The starting design was a 112-residue nanobody directed at a BON domain-containing protein from Chloroflexota. The structures and outcomes described here were all predicted computationally, and none was measured in an experiment.

Target sequence: MNASPLSAAYRIRVQGHLGASTAARFPGMAICFIANGQTDLTGTLADQAALHGVLRTIRDCGLELLSVNRLEPNEAQEGA

Starting design: EVQLVESGGGLVQAGGSLRLSCVASGIISPLAILAWYRQPPGNERDWVATILKRVGVYADSVKGRFTVSRDNAKNTLYLQMNSLEPEDTATYYCWDDERDIWGQGTLVTVSS

The two are predicted to dock like this:
């Protein structure tokens, strides 16, 4: 699948576990519980509007946002 | 009615630094999603950075050089711009997601 020029892969980290109903609010994102009781949401977002939409959902669900990182192919993350 | 006012722009040599401020005329929620955009001369407005609470995210072109931050007590959003390049020349705008409002812009010119 070819990404559009504006799309990017993101790893978004939140505190806590997501229950099924909350997880369902993030279609298209892989949800993985990681160490320290945190959860990563990873996936490709089409543009800034899509990114802002995910951030709004995180806020509206009351999730504690810890980090947002754009991912390069074969790379983990860039610095804060 | 809330208005956003950017300041701190100016002429700077390549490699230099500037800090932009965006002051709101009223209370901005600590939970507001706030962003910086820029419009290079003759081009469309491009996204630069977004902040939710204390977490920032950046366009690739500015990552590692720019830092977005906020001071909720002062209703102010900041953009620290380091290692400036001529391609950073633009009018910079702040944006409030919840209200969908923009500031008037502040011009940054980076000379080589």
């Amino acid at each position: 699948m070819n990404a559009s020029p504006l799309s990017a892969a993101y790893r978004i980290r939140v505190q806590g576990h997501l229950g099924a109903s909350t997880a369902a609010r993030f279609p298209g994102m892989a949800i993985c519980f990681i160490a320290n009781g945190q959860t990563d949401l990873t996936g490709t977002l089409a543009d800034q509007a899509a990114l802002h939409g995910v951030l709004r959902t995180i806020r509206d669900c009351g999730l504690e946002l810890l980090s947002v990182n754009r991912l390069e192919p074969n790379e983990a993350q860039e610095g804060a | 009615e809330v208005q956003l006012v950017e300041s701190g722009g100016g002429l700077v040599q390549a490699g230099g630094s500037l800090r932009l401020s965006c002051v709101a005329s009223g209370i901005i929620s600590p939970l507001a999603i706030l962003a910086w955009y820029r419009q290079p001369p003759g081009n469309e407005r491009d996204w630069v950075a977004t902040i939710l609470k204390r977490v920032g995210v950046y366009a690739d072109s500015v990552k590692g050089r720019f830092t977005v931050s906020r001071d909720n007590a002062k209703n102010t959003l900041y953009l620290q711009m380091n290692s400036l390049e001529p391609e950073d020349t633009a009018t910079y705008y702040c944006w409030d997601d919840e209200r969908d409002i923009w500031g008037q812009g502040t011009l940054v010119t980076v000379s080589s």

Residues are numbered sequentially along each chain, without an antibody numbering scheme. The nanobody sat across a target helix and the adjoining loop and strand. In CDR1, Leu31 lay against target Arg59 and made a backbone hydrogen bond to it, while Ile33 rested on target Leu55 and Arg56. In CDR2, Thr50 hydrogen-bonded to target His52, Leu52 covered target Leu55 and Leu65, Val55 ran along target Leu65 to Val68, and Val57 met target Leu51 and Val68.

In CDR3, Trp95 leaned on target His52 and Asp97 formed a salt bridge with target Arg56. From the framework, Trp47 touched target Gln48 and Leu51, and Asp60 paired with target Arg70. Each design was made from the best design so far, and its swaps were kept only if it ranked higher.

## Design 1

The predicted effect of p.Leu31Arg, p.Ile33Met and p.Glu98Asp was that binding became neither stronger nor weaker. Met33 added target His52 to its contacts, and Asp97 and Asp98 both paired with target Arg59, whereas Glu98 in CDR3 had lacked a steady partner. However, Arg31 only grazed target Arg59 and Gly62, and Val57 left target Leu51. Gains and losses may have cancelled, and the starting design remained the best so far.

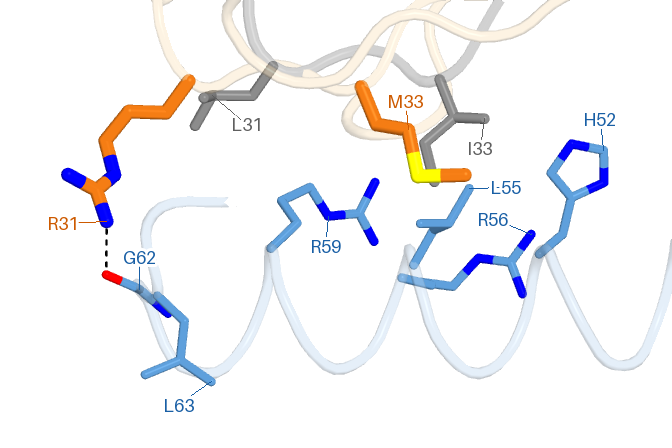
The p.Ile33Met and p.Leu31Arg swaps near target His52, Leu55, Arg56 and Arg59, with old side chains in gray, new ones in orange and target residues in blue. Dashes in these pictures mark polar contacts in a single prediction; only those that persist from model to model count as bonds in the text.

## Design 2

Predicted affinity for p.Leu31Ile, p.Ile33Leu and p.Val57Asn was severely compromised. No reliable pose emerged. The CDR1 swaps changed only side-chain branching, but Asn57 put a polar amide where valine had met target Leu51 and Val68. Burying that amide could have been costly, although its effect was not isolated.

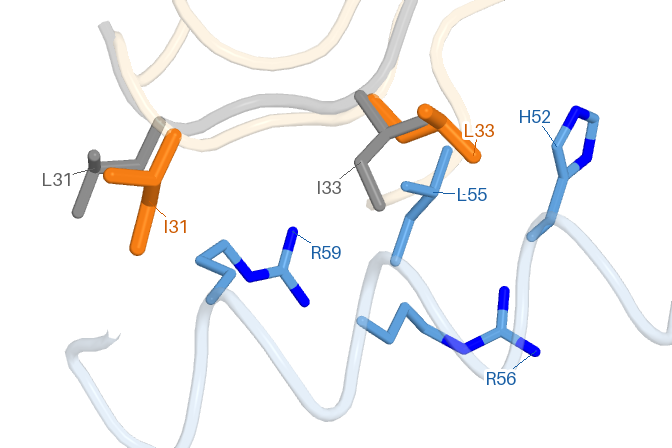
The p.Ile33Leu and p.Leu31Ile swaps, overlaid on the earlier pose, near target His52, Leu55, Arg56 and Arg59.

## Design 3

For p.Ile33Val, p.Tyr58Arg and p.Asp97Ile, the computed consequence for complex formation was a large loss. The binder could not be placed with confidence. Ile97 removed the charge that had paired with target Arg56, and Val33 shortened a side chain lying on the helix. In CDR2, Arg58 introduced a like charge where tyrosine had brushed target Arg70. Any of these might have contributed.

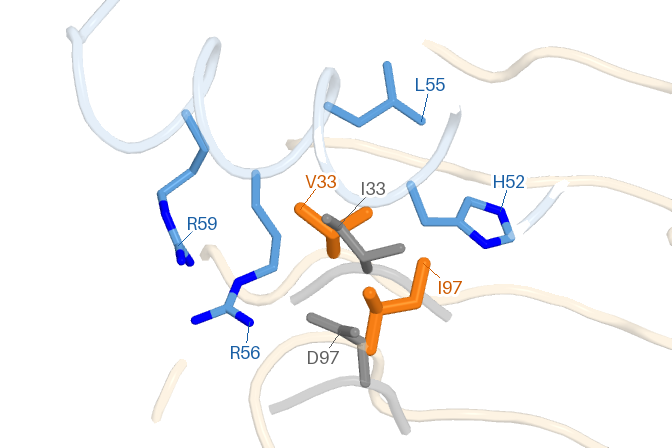
The p.Ile33Val and p.Asp97Ile swaps beside target His52, Leu55, Arg56 and Arg59.

## Design 4

With p.Ile33Met and p.Val57Ile, binding was expected to weaken. Met33 reached target His52 but gave up Arg56, and Ile57 kept target Val68 but lost Leu51. Leu31 also stopped lying against target Arg59. Asp97 gained a salt bridge to that arginine, apparently too little to offset the lost packing.

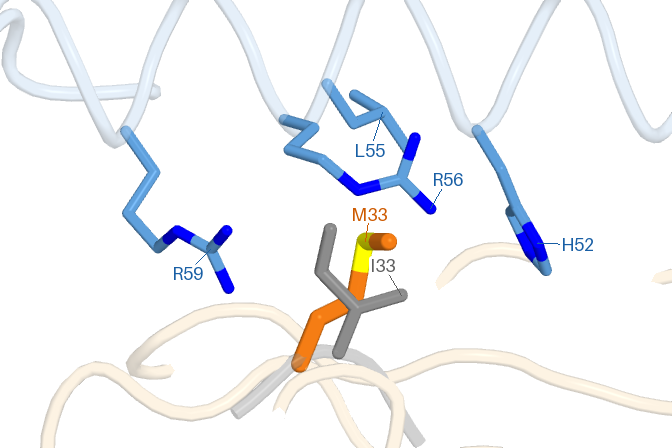
The p.Ile33Met swap against target His52, Leu55, Arg56 and Arg59.

## Design 5

Modelled affinity for p.Leu52Phe, p.Val57Ala and p.Asp97Asn fell sharply. The complex had no dependable arrangement. Phe52 added bulk over target Leu55 and Leu65, Ala57 offered less surface to target Leu51 and Val68, and neutral Asn97 could not form a salt bridge with target Arg56. Both shape and charge complementarity may have suffered.

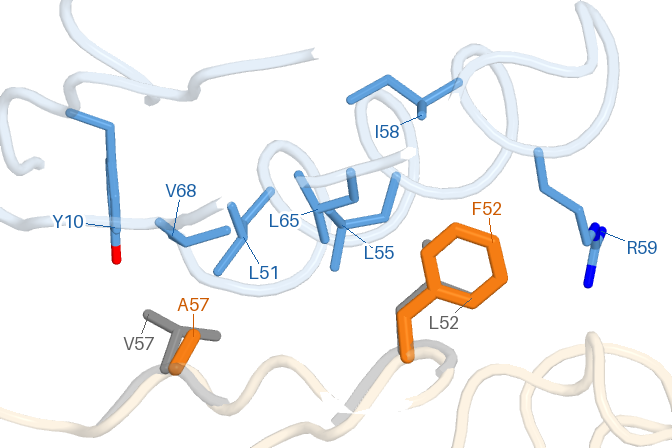
The p.Leu52Phe and p.Val57Ala swaps among target Leu51, Leu55, Arg59, Leu65 and Val68.

## Design 6

The predicted consequence of p.Ile33Met and p.Glu98Asp for complex formation was a loss. Asp98 made a new salt bridge with target Arg59, while Met33 traded target Arg56 for His52. This design differed from design 1 only in having Leu31, so arginine appeared the more favorable residue there in this background, despite its slight contact with the target.

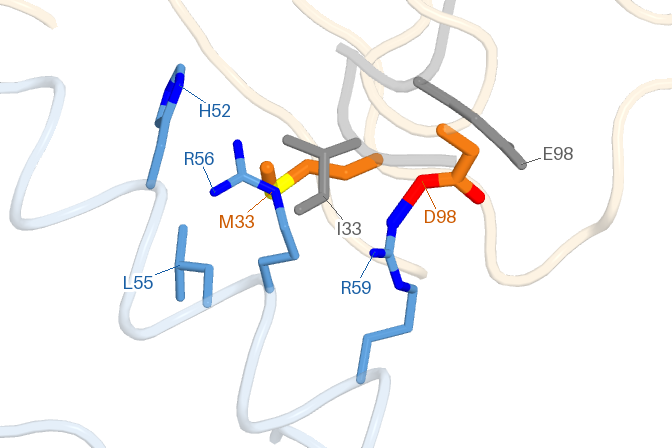
The p.Ile33Met and p.Glu98Asp swaps near target His52, Leu55, Arg56 and Arg59.

## Design 7

The predicted effect of p.Leu31Thr and p.Gly56Tyr was weaker binding. Thr31 still rested on target Arg59, but the backbone hydrogen bond was gone. In CDR2, Gly56 had skimmed target Val68, whereas Tyr56 found no lasting partner. The ring seemingly added bulk without useful contact and may have restricted the loop.

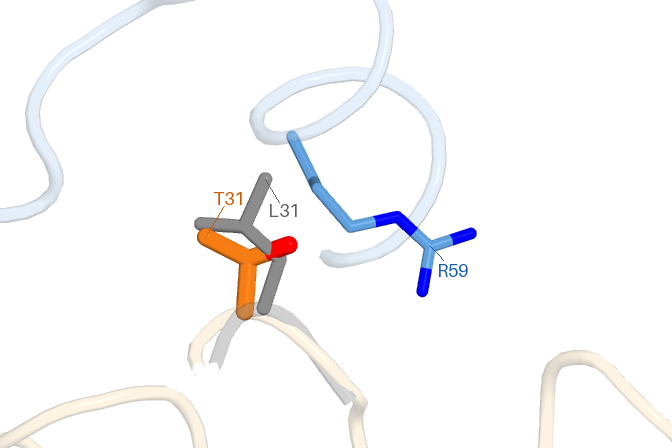
The p.Leu31Thr swap beside target Arg59.

## Design 8

Computed affinity for p.Leu31Lys and p.Val55Gln was compromised. Lys31 lost the backbone hydrogen bond and scarcely reached target Arg59. Where Val55 had followed the target from Leu65 to Val68, Gln55 met only Leu65, and nearby Val57 lost target Leu51. A long polar side chain probably fitted this strand edge less well than compact valine.

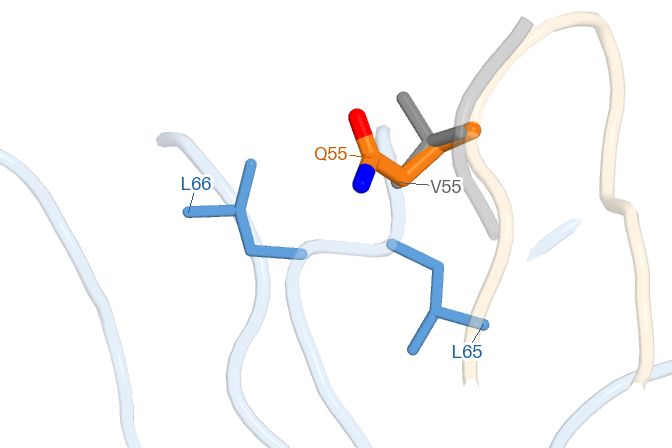
The p.Val55Gln swap near target Leu65 and Leu66, with the old binder overlaid on the new pose.

## Design 9

For p.Leu31Gly and p.Ile33Thr, the modelled consequence was a large loss in complex formation. No trustworthy pose was obtained. Gly31 removed the side chain that had lain on target Arg59, and Thr33 offered a smaller, more polar group to target Leu55 and Arg56. Together they probably left CDR1 too little nonpolar surface against the helix.

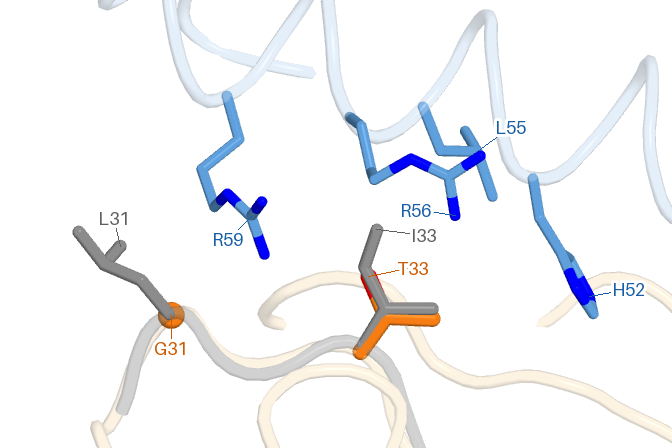
The p.Ile33Thr and p.Leu31Gly swaps, superimposed on the earlier pose, near target His52, Leu55, Arg56 and Arg59.

## Design 10

With p.Leu31Tyr, p.Leu52Phe and p.Val55Leu, binding was predicted to weaken. Tyr31 stayed against target Arg59 without the backbone hydrogen bond. Phe52 kept target Leu65 but exchanged Leu55 for Arg59, and the binder's new Leu55 kept target Leu65 and Leu66 but lost Ser67 and Val68. Larger hydrophobic residues thus seemed to cover this surface less well.

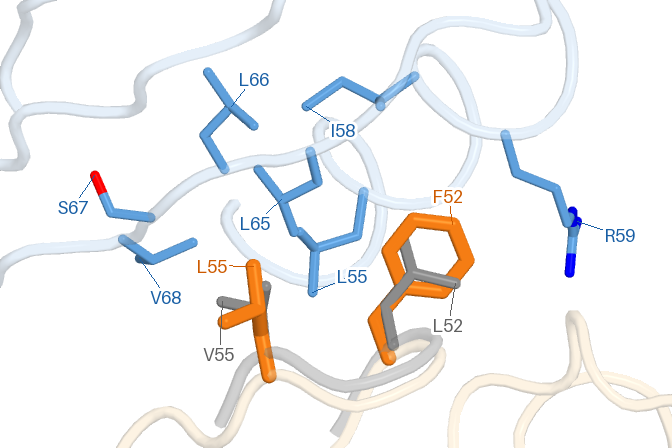
The p.Val55Leu and p.Leu52Phe swaps near target Leu55, Arg59 and Leu65 to Val68.

## Design 11

Predicted affinity for p.Ile33Met, p.Lys53Gly and p.Val57Ile was improved. Met33 spanned target His52, Leu55 and Arg56, and Ile57 added target Leu55 to Leu51 and Val68. Trp47 reached target His52 and Asp97 gained a salt bridge to target Arg59, although Leu31 no longer lay against that arginine.

Only the CDR2 swap to Gly53 separated this design from design 4, so it made the difference in this background. Neither lysine nor glycine there contacted the target steadily, which suggested an indirect effect. Glycine may have let the loop settle, or removing a positive charge may have eased the approach to an arginine-rich surface. All three swaps were carried forward in the new best design so far.

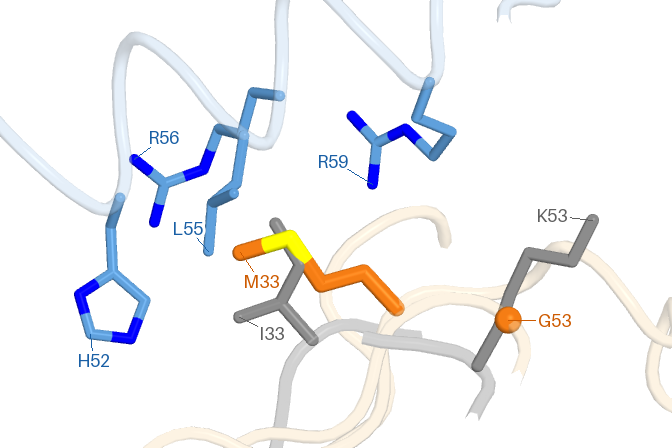
The p.Ile33Met and p.Lys53Gly swaps, shown with target His52, Leu55, Arg56 and Arg59.

## Design 12

The computed consequence of p.Thr50Met, p.Asp97Asn and p.Glu98Gly for complex formation was a large loss. The binder's position became uncertain. Met50 lacked the hydroxyl suited to hydrogen bonding with target His52, while the other swaps removed two negative charges near target Arg56 and Arg59. Losing these polar anchors together plausibly explained the result, and design 11 remained the best so far.

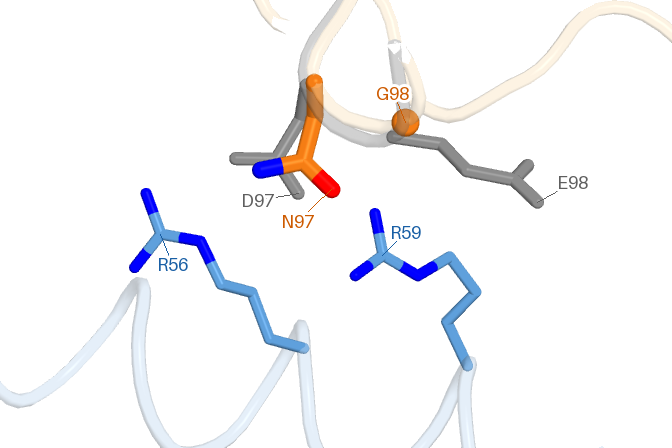
The p.Asp97Asn and p.Glu98Gly swaps, laid over the earlier pose, near target Arg56 and Arg59.

## Design 13

The expected effect of p.Met33Tyr, p.Asp97Asn and p.Glu98Asp was much weaker binding. No convincing pose was found. A rigid ring replaced the flexible methionine lying across target His52, Leu55 and Arg56, and may have crowded the helix. Asn97 again lacked the charge for target Arg56 and Arg59, and an aspartate next door did not rescue the design.

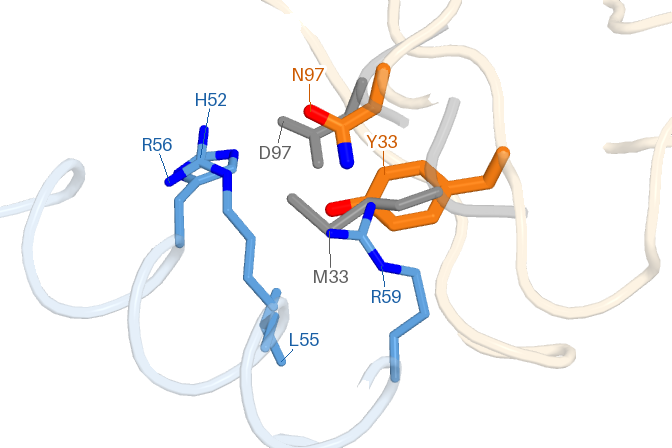
The p.Met33Tyr and p.Asp97Asn swaps, overlaid on the earlier pose, near target His52, Leu55, Arg56 and Arg59.

## Design 14

Modelled affinity for p.Met33Lys and p.Thr50Leu was severely compromised. The complex could not be modelled reliably. Lys33 would have brought a positive charge to target Leu55 and Arg56, and the Leu50 side chain could not hydrogen-bond to target His52. Either mismatch could have mattered, even with Asp97 intact.

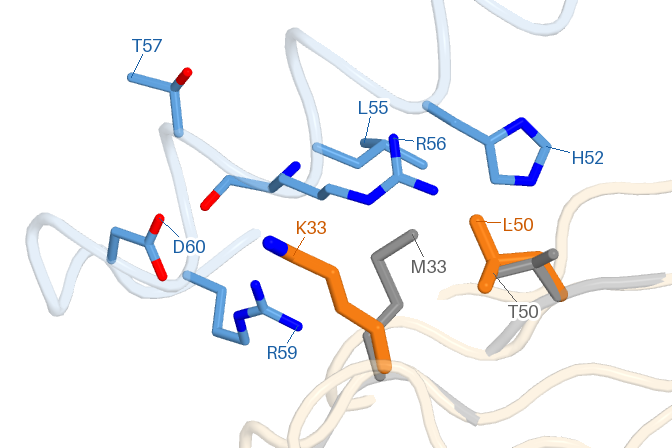
The p.Met33Lys and p.Thr50Leu swaps, superimposed on the earlier pose, near target His52, Leu55, Arg56 and Arg59.

## Design 15

For p.Leu31Thr, p.Ile57Met and p.Asp97Asn, the predicted consequence was a large loss in complex formation. The pose was left unresolved. Leu31 had only skimmed target Arg59, so suspicion fell more on the other swaps. Met57 replaced a compact, branched residue against target Leu51, Leu55 and Val68, and Asn97 removed the partner charge for target Arg56 and Arg59.

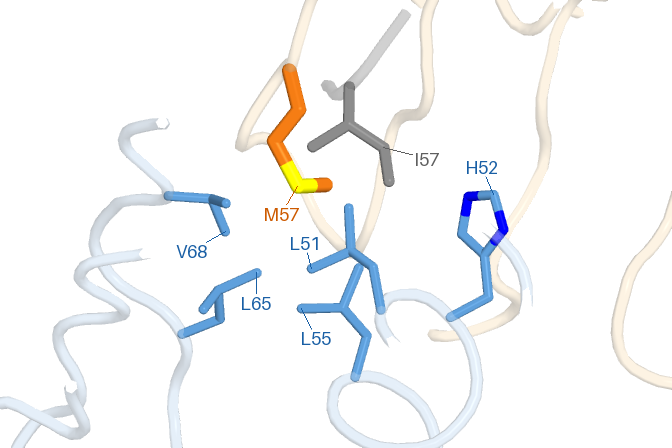
The p.Ile57Met swap among target Leu51, His52, Leu55, Leu65 and Val68.

## Design 16

With p.Leu52Asn and p.Ile57Leu, binding was expected to become much weaker. No well-supported pose remained. Asn52 put a polar group where leucine had covered target Leu55, Arg59 and Leu65. Leu57 stayed hydrophobic but shifted the branch point of the side chain facing target Leu51, Leu55 and Val68. The pair probably disrupted packing around target Leu55.

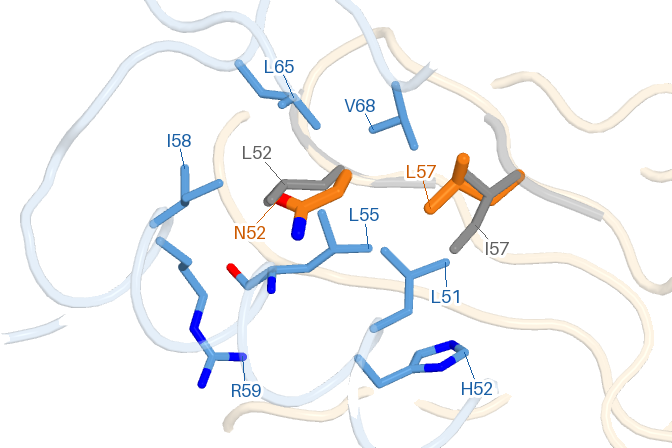
The p.Leu52Asn and p.Ile57Leu swaps, laid over the earlier pose, near target Leu51, Leu55, Leu65 and Val68.

## Design 17

Computed affinity for p.Leu31Arg, p.Ala32Ser and p.Ile57Thr fell sharply. The binder had no credible placement. In CDR1, Leu31 had touched the target only lightly and Ala32 had made no steady contact. Thr57 kept the branching of isoleucine but presented a hydroxyl to target Leu51, Leu55 and Val68. That was a plausible cause, although an effect on CDR1 shape could not be excluded.

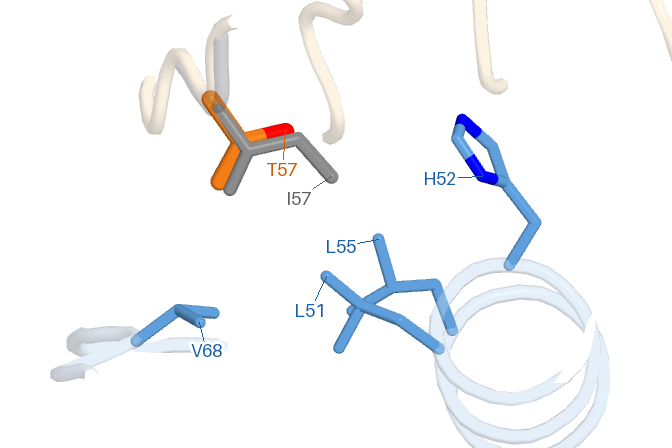
The p.Ile57Thr swap, overlaid on the earlier pose, near target Leu51, His52, Leu55 and Val68.

## Design 18

The predicted consequence of p.Leu31Arg and p.Glu98Asp for complex formation was a gain. Both old residues had merely grazed target Arg59. Arg31 now hydrogen-bonded to the backbone of Leu63 in the target loop, and the shorter Asp98 lay against target Arg59 and formed a salt bridge with it. Arginine's reach and a better-placed carboxylate may both have helped, but their shares were not separated. Both swaps were kept.

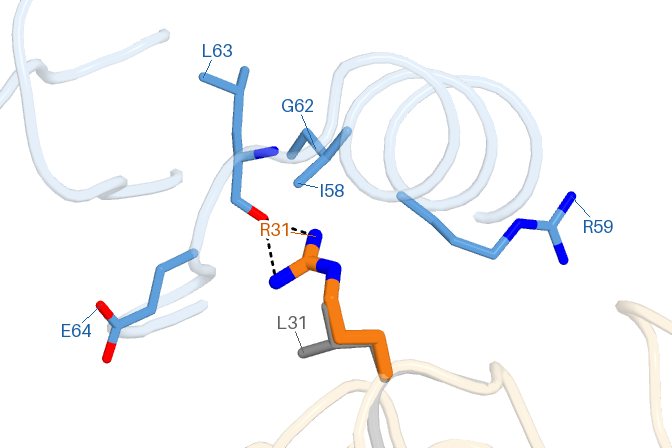
The p.Leu31Arg swap near target Ile58, Arg59, Gly62, Leu63 and Glu64.

## The final design and the target's preferences

Design 18 was the best overall, with a confidently modelled interface and far better predicted binding than the start. It carried p.Leu31Arg, p.Ile33Met, p.Lys53Gly, p.Val57Ile and p.Glu98Asp.

Final design: EVQLVESGGGLVQAGGSLRLSCVASGIISPRAMLAWYRQPPGNERDWVATILGRVGIYADSVKGRFTVSRDNAKNTLYLQMNSLEPEDTATYYCWDDDRDIWGQGTLVTVSS

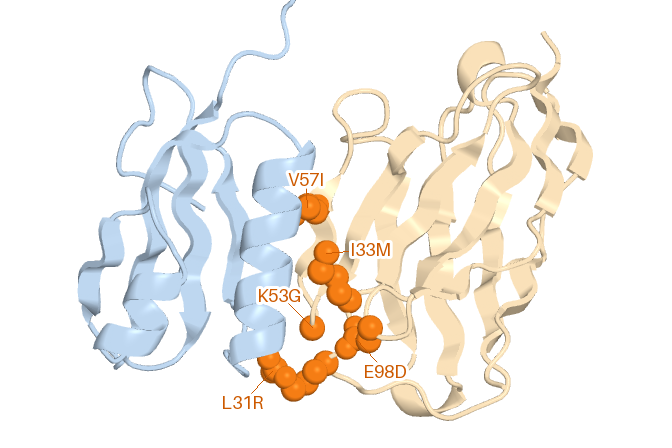
The whole final complex, with the target in pale blue, the binder in pale orange and side chains that differ from the start as orange spheres.

The predictions favored close nonpolar packing over target Leu51, Leu55, Leu65 and Val68. The binder supplied it through flexible Met33, medium-sized Leu52, compact Val55 and branched Ile57. Met33 and Ile57 paid off together only once Gly53 was present, so a residue without steady target contact also mattered.

Around this patch, the predictions favored matched polar partners: Thr50 and Trp47 hydrogen-bonding to target His52, Asp97 and Asp98 facing the helix arginines Arg56 and Arg59, and Arg31 reaching the target backbone at Leu63. Binder Asp60 paired with target Arg70, although binder Lys63 left an untested like charge nearby.

The predictions disfavored designs that removed the charge of Asp97 or the hydroxyl of Thr50, put polar residues at binder positions 33, 52, 55 or 57, or placed aromatic rings at 33 or 52. Even hydrophobic alternatives fared poorly beyond isoleucine or methionine at 33 and valine or isoleucine at 57. Because these swaps always came with others, they were best read as patterns to avoid, with no single swap shown to be the cause.